# Mutating a nanobody against HypA

The target is the hydrogenase maturation factor HypA from Corynebacterium.

Target sequence: MHELSLLNGVVSKVDEVAQGRSVRAVGLIVGKRSGVLVDALEASWPIAQAGTVCDGASLDIEEVEATVWCPTCDSEQEIDEYFALTCPVCGTPTADLRRGQEFSLAWIDVE

Starting nanobody, numbered sequentially along the chain: QVQLQESGGGLVQPGGSLRLSCAASGTSFRIFDMGWYRQAPGKERELVASIESIFDTTYAESVEGRFTISRDNVKNTLYLQMNSLKPEDTAMYYCRDYYYDSWGQGTQVTVSS

Predicted structure:
């Protein structure tokens, strides 16, 4: 439901770019802490694409790991998307999430 | 792989206009995010304008209202319309693709009275 609404928005934007050409594939970037479930996007895609410019198009999803900036280590660190924001090396709590919240249309293949 | 070729630079008087073009080749069926950057002598390369998430345009504060980025998705060509040019706009202008992270060779824009 949430993911279907997001995909309906993506299809609308793709229609604008395609300018009457057939769409072969759509590429999305999804952060692991975006609140968007990749499996749900994939399950919803057949419904969202049906009868649209994206009909028959594949959906390619690139997942982006969540990262935080650790001021103690002076570096960017990958973290688990489910738990509290802390540095996995030194344990310093940090709210500085640098990656992992993405949801964007990255590319479109047309004929 | 994508190859980027800029054109349209040149010498122009203050207040004049130029239109830069960037032709993308090597993958004519894929539409992706692109942008324009510039580098003046002795300065770091800076973002001028971009199209991200296919539709979202962003402009550097210094060019907003004077420059317009656009793209022809059929020709796979990125444009930068530059109006009301100022001497401080003098720089080498580069096209960048965000998918393959490729850069063009650049085109020189010189604004002098």
């Amino acid at each position: 439901m949430h993911e279907l609404s997001l995909l309906n928005g993506v299809v609308s934007k793709v229609d604008e770019v395609a300018q009457g050409r057939s769409v072969r594939a759509v590429g999305l970037i999804v952060g692991k802490r975006s609140g968007v479930l990749v499996d749900a996007l994939e399950a919803s895609w057949p419904i969202a694409q049906a009868g649209t410019v994206c009909d028959g198009a594949s959906l390619d999803i690139e997942e982006v790991e969540a990262t935080v900036w650790c001021p103690t280590c002076d570096s960017e660190q990958e973290i688990d998307e489910y738990f509290a924001l802390t540095c996995p090396v030194c344990g310093t709590p940090t709210a500085d999430l640098r990656r992992g919240q993405e949801f964007s249309l990255a590319w479109i293949d047309v004929e | 792989q994508v190859q980027l070729q800029e054109s349209g630079g040149g010498l122009v008087q203050p207040g004049g206009s130029l239109r830069l073009s960037c032709a993308a080749s090597g993958t004519s069926f894929r539409i992706f995010d692109m942008g324009w950057y510039r580098q003046a002598p002795g300065k770091e390369r800076e973002l001028v304008a971009s199209i991200e998430s296919i539709f979202d345009t962003t402009y550097a504060e210094s060019v907003e209202g004077r420059f317009t980025i656009s793209r022809d998705n059929v020709k796979n060509t990125l444009y930068l319309q530059m109006n009301s040019l100022k001497p401080e706009d003098t720089a080498m202008y580069y096209c960048r693709d965000y998918y393959y992270d490729s850069w063009g060779q650049g085109t020189q824009v010189t604004v002098s009275s």

All structures and binding changes here are computed, and none is confirmed by measurement.

## Candidate 1

Problem: The binder's R30, in CDR1, packs against target W107 and D109 and forms a salt bridge with D109. Its I54, in CDR2, touches target V17, L105, A106 and I108. Say whether R30I with I54F hurts or helps predicted binding.

Solution: It helps, and this design becomes the baseline. The binder shifts: I30 lies against target I108 and V110, taking over the backbone hydrogen bond to I108 from binder I31. F54 meets target V10 and K13, while binder F32 reaches V17. Better hydrophobic packing may outweigh the lost salt bridge, but neither mutation can be credited alone.

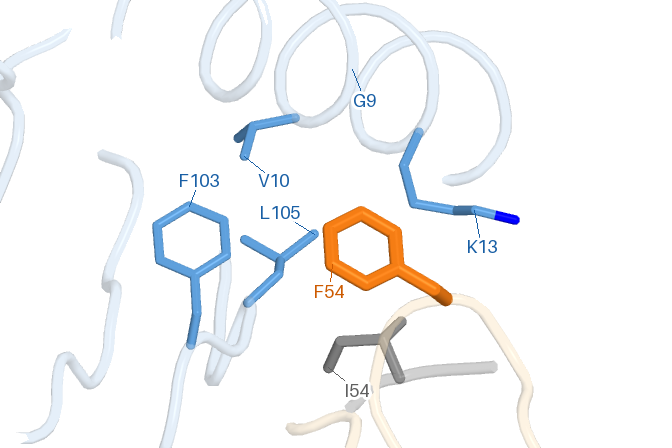
I54F near target V10, K13 and F103, with the old binder laid onto the new pose: old side chain gray, new orange, target residues blue. Dashes in these pictures mark polar contacts in a single prediction; a bond that most other predictions lack is treated as absent in the text.

## Candidate 2

Problem: Binder S53, in CDR2, touches target L105 and hydrogen-bonds to its backbone. Y99, in CDR3, rests on target I29, A106 and W107 and hydrogen-bonds to W107. Is the computed effect of S53T with Y99W on affinity enhancing, neutral or detrimental?

Solution: Strongly detrimental, so the baseline stands. No reliable binding arrangement emerges. Both replacements add bulk and might crowd the interface, but there are no dependable contacts to judge by.

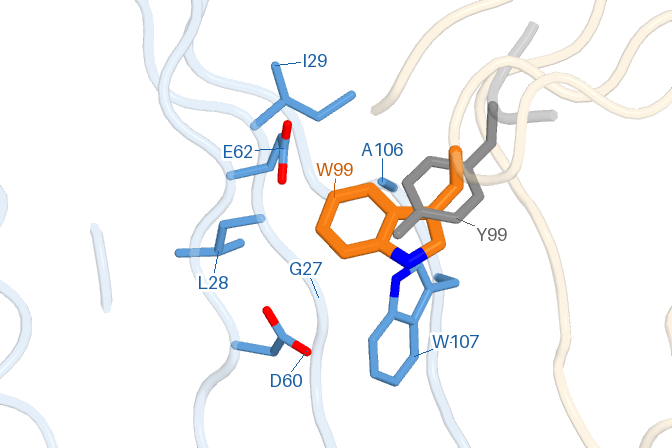
Y99W near target I29, E62, A106 and W107.

## Candidate 3

Problem: Binder D33, in CDR1, only grazes target S104, L105 and A106, while Y99 holds I29, A106 and W107. With D33G and Y99M, is the binder predicted to become less sticky?

Solution: Yes, much less sticky, and both mutations are dropped. G33 just brushes A106, and M99 keeps only W107, without the hydrogen bond. Losing tyrosine's ring and hydroxyl is a plausible cause, though glycine could also loosen CDR1.

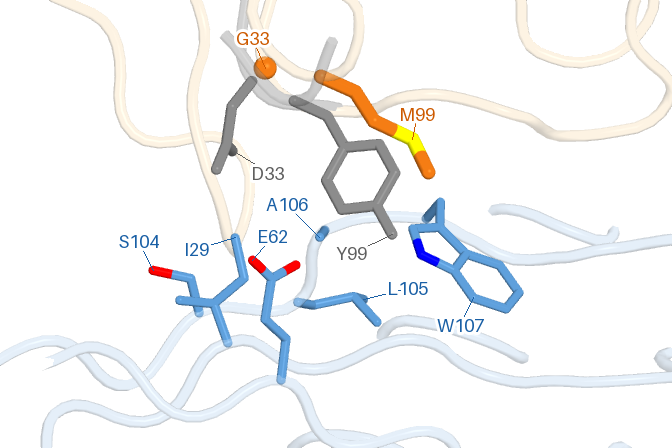
Y99M and D33G near target I29, L105, A106 and W107.

## Candidate 4

Problem: Binder I30 sits against target I108 and V110, with a backbone hydrogen bond to I108. Does I30W hurt or help modelled binding?

Solution: Neither, so I30 stays. W30 keeps these contacts and adds target A18 and R21, but the binder's framework residue N73 loses its hydrogen bond to R21. There seems to be room for a large ring, with gains and losses cancelling.

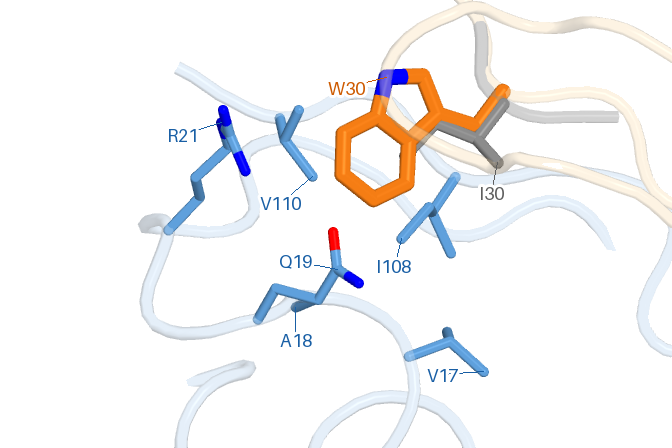
I30W near target A18, R21, I108 and V110.

## Candidate 5

Problem: Binder F32, in CDR1, nestles among target V17, L105, W107 and I108, and its backbone hydrogen-bonds to A106. Classify the predicted effect of F32Y on affinity.

Solution: Strongly detrimental, and the baseline is unchanged. Y32 keeps the backbone bond but loses the packing, and binder Y99 slips off target I29. This hydrophobic site between helix and strand probably accommodates the added hydroxyl poorly.

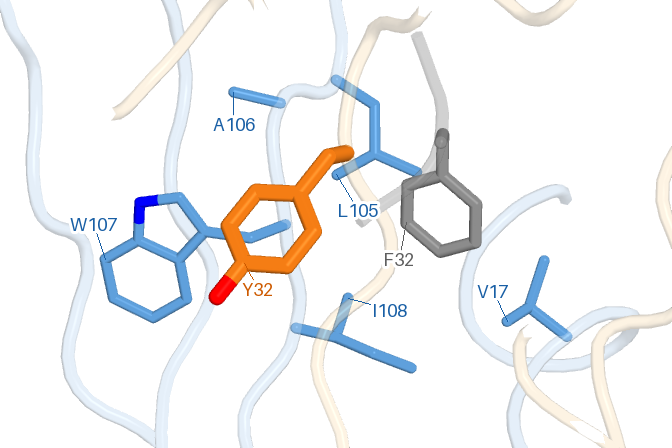
F32Y near target V17, L105, W107 and I108.

## Candidate 6

Problem: Binder D33 makes only glancing contact with target S104, L105 and A106. Is the D33N variant expected to be less sticky?

Solution: No, it is predicted to be stickier and becomes the baseline. N33 hydrogen-bonds to the backbone of target L105, although binder S28 loses a hydrogen bond to target D109. Asparagine is about the size of aspartate but uncharged and able to donate a hydrogen bond, which likely suits an exposed strand edge.

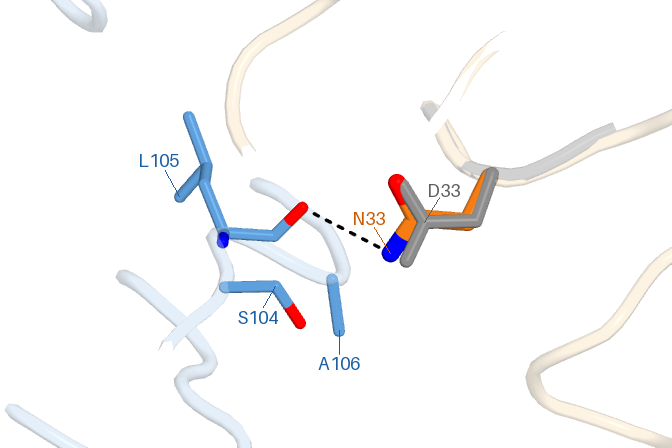
D33N beside target S104, L105 and A106.

## Candidate 7

Problem: Binder F54 now covers target V10, K13, F103, S104 and L105. Say whether F54R hurts or helps computed binding.

Solution: It hurts badly, so F54 stays. R54 retains only F103. Binder F55 also leaves target K13 and V17, and N33 loses its bond to L105. A positive charge probably fits poorly on a largely hydrophobic patch bordered by lysine.

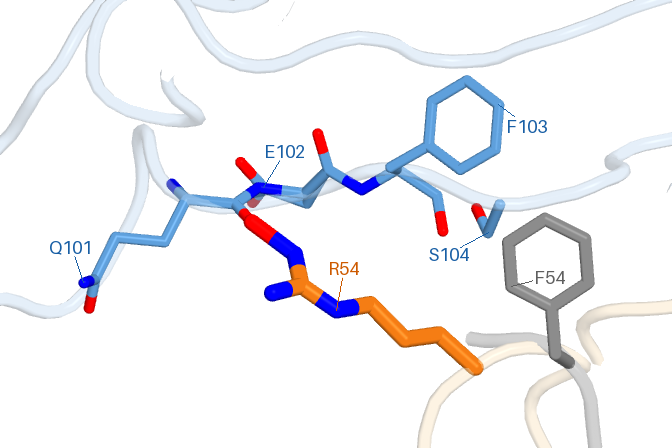
F54R near target E102, F103 and S104, with the old binder laid onto the new pose.

## Candidate 8

Problem: Binder S28, in CDR1, scarcely reaches target D109 in this baseline. Is S28A predicted to be enhancing, neutral or detrimental?

Solution: Neutral, and the baseline keeps serine. A28 is just as loosely associated with D109. The serine's hydrogen bond comes and goes between designs, so its hydroxyl appears to contribute little.

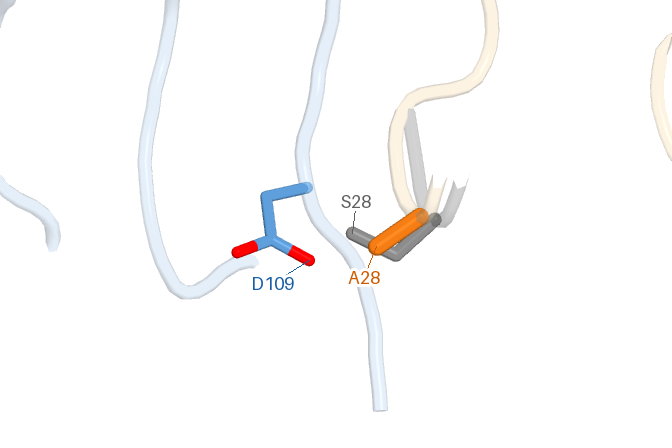
S28A beside target D109.

## Candidate 9

Problem: Binder N33 hydrogen-bonds to the backbone of target L105. With N33S, does the modelled binder become less sticky?

Solution: Yes, less sticky, so N33 remains. S33 makes no lasting contact, and binder F54 loses target F103. Serine can also donate a hydrogen bond, but is probably too short to reach the strand.

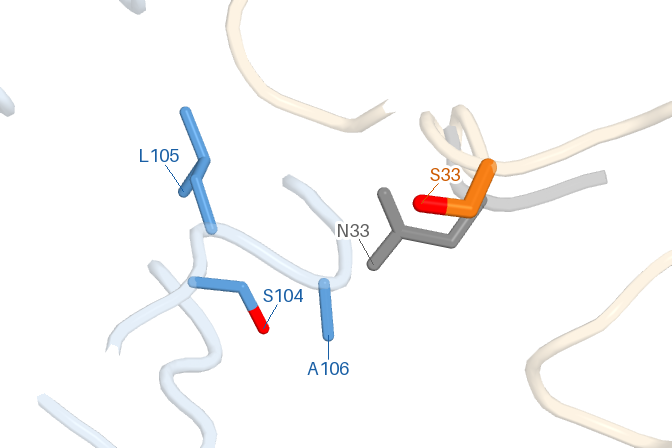
N33S near target S104, L105 and A106.

## Candidate 10

Problem: Binder F54 spans target V10 and K13 on the helix and F103 to L105 on the strand. Does F54G hurt or help predicted binding?

Solution: It hurts and is not kept. G54 has no stable contact, and binder N33 loses its hydrogen bond. Binder E52 and S53 pick up contacts with target S104 and L105, but these apparently cannot replace a hydrophobic side chain covering the patch.

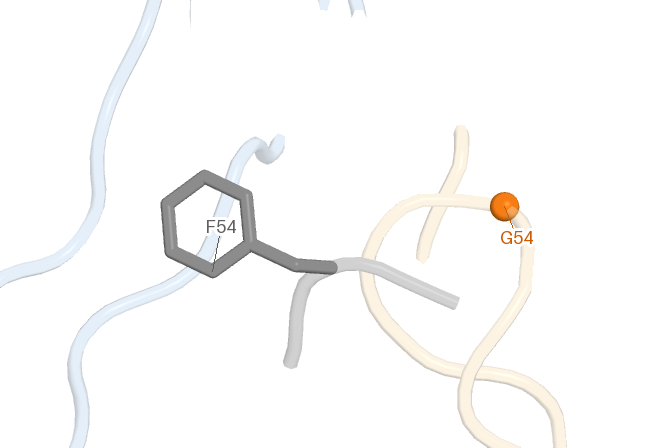
F54G, with the old binder laid onto the new pose and no target residue close enough to be drawn.

## Candidate 11

Problem: Binder I31, in CDR1, lightly brushes target A106 and W107. F32 packs among target V17, L105, W107 and I108. Classify the computed effect of I31E with F32G on affinity.

Solution: Strongly detrimental, and the baseline holds. The binder shifts, and E31 forms a salt bridge with target R21, touches V110 and takes over I30's backbone bond to I108. G32 hardly contacts the target, and binder F29 leaves W107 and D109. Emptying the hydrophobic site may cost more than the salt bridge returns, though the two mutations are not separated.

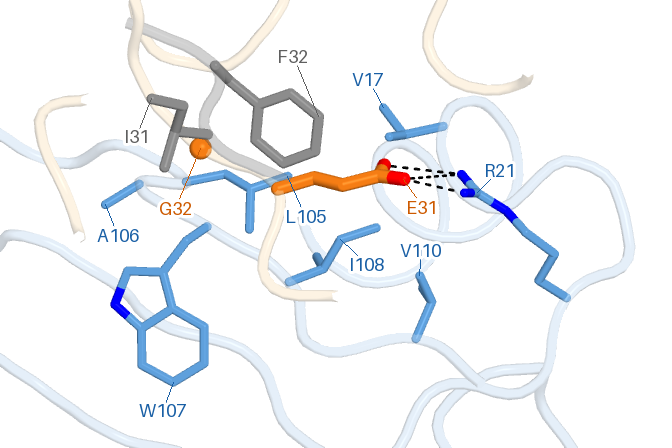
F32G and I31E near target V17, R21, W107 and V110.

## Candidate 12

Problem: Binder F32 touches target V17, L105, W107 and I108 and shares a backbone hydrogen bond with A106. Is the F32L variant predicted to be less sticky?

Solution: No, the prediction is stickier, making this the baseline. L32 keeps the backbone bond and packs against V17, L105, A106 and W107. Binder I30 gains target V17, and S28 regains its bond to D109. The smaller, still hydrophobic leucine may let CDR1 settle more snugly.

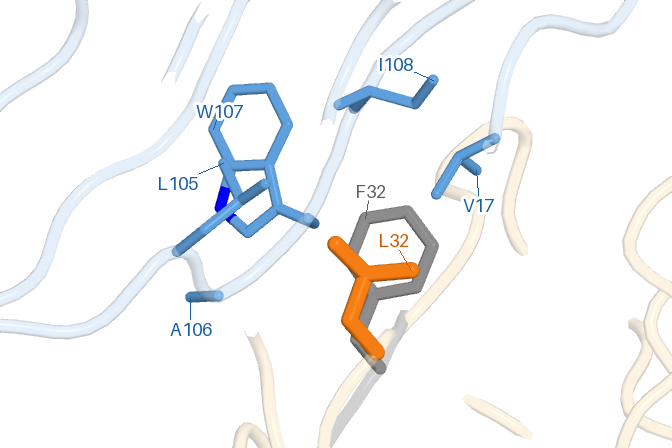
F32L among target V17, L105, A106, W107 and I108.

## Candidate 13

Problem: Binder L32 occupies the site lined by target V17, L105, A106 and W107. Say whether L32Y hurts or helps modelled binding.

Solution: It hurts greatly, so L32 stays. Y32 keeps V17 and the backbone bond and now hydrogen-bonds to target K13, but no longer packs against the strand. Binder Y99 loses target I29 and E62. Even with a polar partner, tyrosine seems too long for this site.

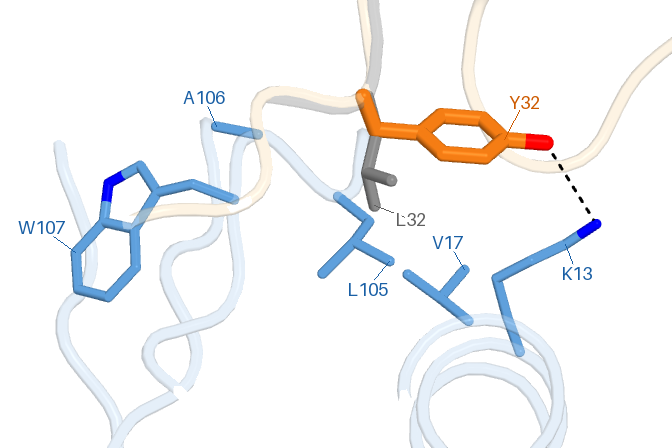
L32Y near target K13, V17, L105 and W107.

## Candidate 14

Problem: Binder F29, in CDR1, lies on target W107 and D109, and L32 contacts V17 and L105 to W107. Is F29M with L32F expected to enhance affinity, leave it unchanged or reduce it?

Solution: It is expected to reduce it, and neither mutation is kept. M29 touches the same residues, and F32 adds I108. However, binder I30 loses target V17, and N33 switches its hydrogen bond from L105 to S104. Undoing the favorable F32L may be enough to explain this, leaving the effect of F29M uncertain.

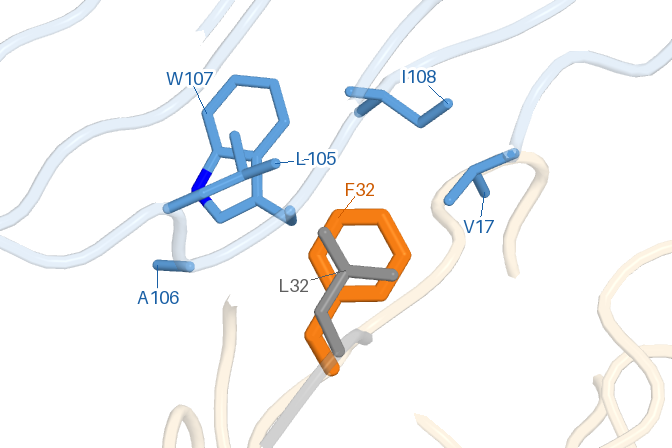
L32F among target V17, L105, W107 and I108.

## Candidate 15

Problem: Binder I30 contacts target V17, I108 and V110, with a backbone hydrogen bond to I108. F54 contacts target V10, K13 and F103. With I30P and F54L, does the binder become less sticky in the prediction?

Solution: Yes, far less sticky, and the baseline stands. P30 touches only I108 and loses the backbone bond, while L54 keeps the old contacts and adds S104 and L105. Proline has no backbone NH to donate, making it the likelier cause, though this pair alone cannot establish that.

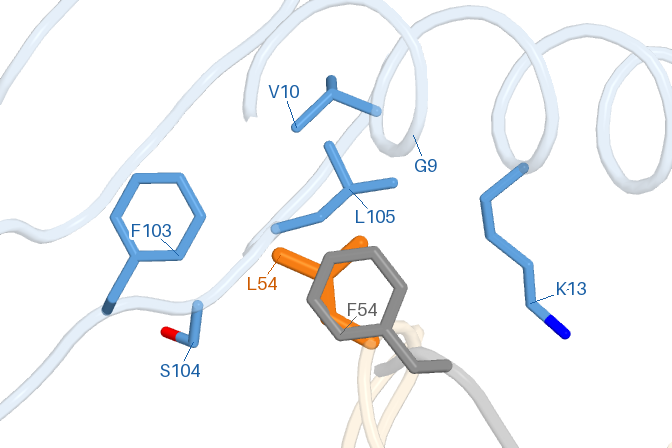
F54L, made together with I30P, near target V10, K13, F103 and L105.

## Candidate 16

Problem: Binder F54 rests against target V10, K13 and F103. Does F54L alone hurt or help computed binding?

Solution: Neither, so F54 is retained. L54 packs against V10, F103, S104 and L105, and binder S53 picks up K13. The patch seems to need hydrophobic cover more than an aromatic ring. This also points to I30P as the source of the loss in candidate 15.

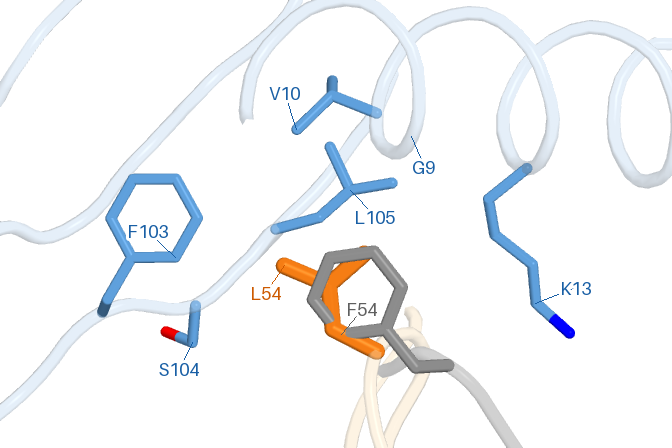
F54L near target V10, F103, S104 and L105.

## Candidate 17

Problem: The contact made by binder N33 is its hydrogen bond to the backbone of target L105. Classify the predicted effect of N33K on affinity.

Solution: Detrimental, and asparagine stays. K33 loses the bond and merely skims target S104. Long, flexible and charged, lysine is probably ill-suited to holding a donor at this spot.

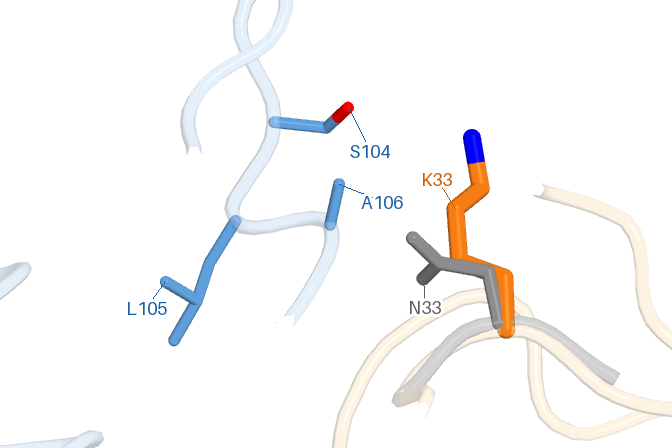
N33K near target S104, L105 and A106.

## Candidate 18

Problem: Binder L32 sits between target V17 and the strand residues L105, A106 and W107. Is the L32W variant expected to be less sticky?

Solution: Yes, much less sticky in the model, so it is dropped. W32 keeps V17, L105 and the backbone bond and reaches K13, but stops packing against A106 and W107. Like tyrosine, it appears too large to sit well against the strand.

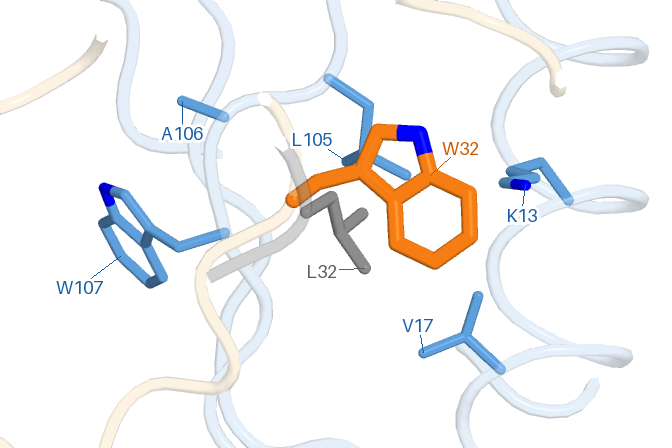
L32W near target K13, V17, L105 and W107.

## What HypA wants from a binder

The best design is candidate 12, carrying R30I, F32L, D33N and I54F. It is predicted to bind far better than the starting nanobody, with a confidently modelled interface.

Final sequence: QVQLQESGGGLVQPGGSLRLSCAASGTSFIILNMGWYRQAPGKERELVASIESFFDTTYAESVEGRFTISRDNVKNTLYLQMNSLKPEDTAMYYCRDYYYDSWGQGTQVTVSS

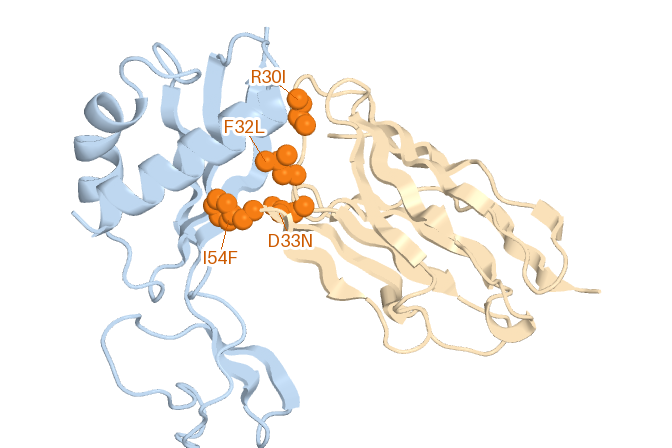
The final complex, with the target pale blue, the binder pale orange and the side chains that differ from the start as orange spheres.

The predictions favor a binder that pairs with the target's strand around L105 to I108 and packs hydrophobic side chains between that strand and the helix bearing V10, K13 and V17.

In CDR1, they favor a hydrophobic residue at binder position 30, isoleucine or tryptophan, with its backbone free to bond to target I108. Position 32 is sensitive to size: leucine does best, ahead of phenylalanine. At position 33, asparagine's bond to the L105 backbone makes it preferable to aspartate, serine or lysine.

In CDR2, position 54 favors phenylalanine or leucine over target V10 and F103. Binder S53 on target L105 and Y99 on target I29, E62, A106 and W107 also support the modelled interface and are sensible to keep, although they are only mutated in pairs here.

The predictions argue against proline at binder position 30, tyrosine or tryptophan at 32, and arginine or glycine at 54. A new salt bridge or hydrogen bond does not appear to make up for lost hydrophobic packing.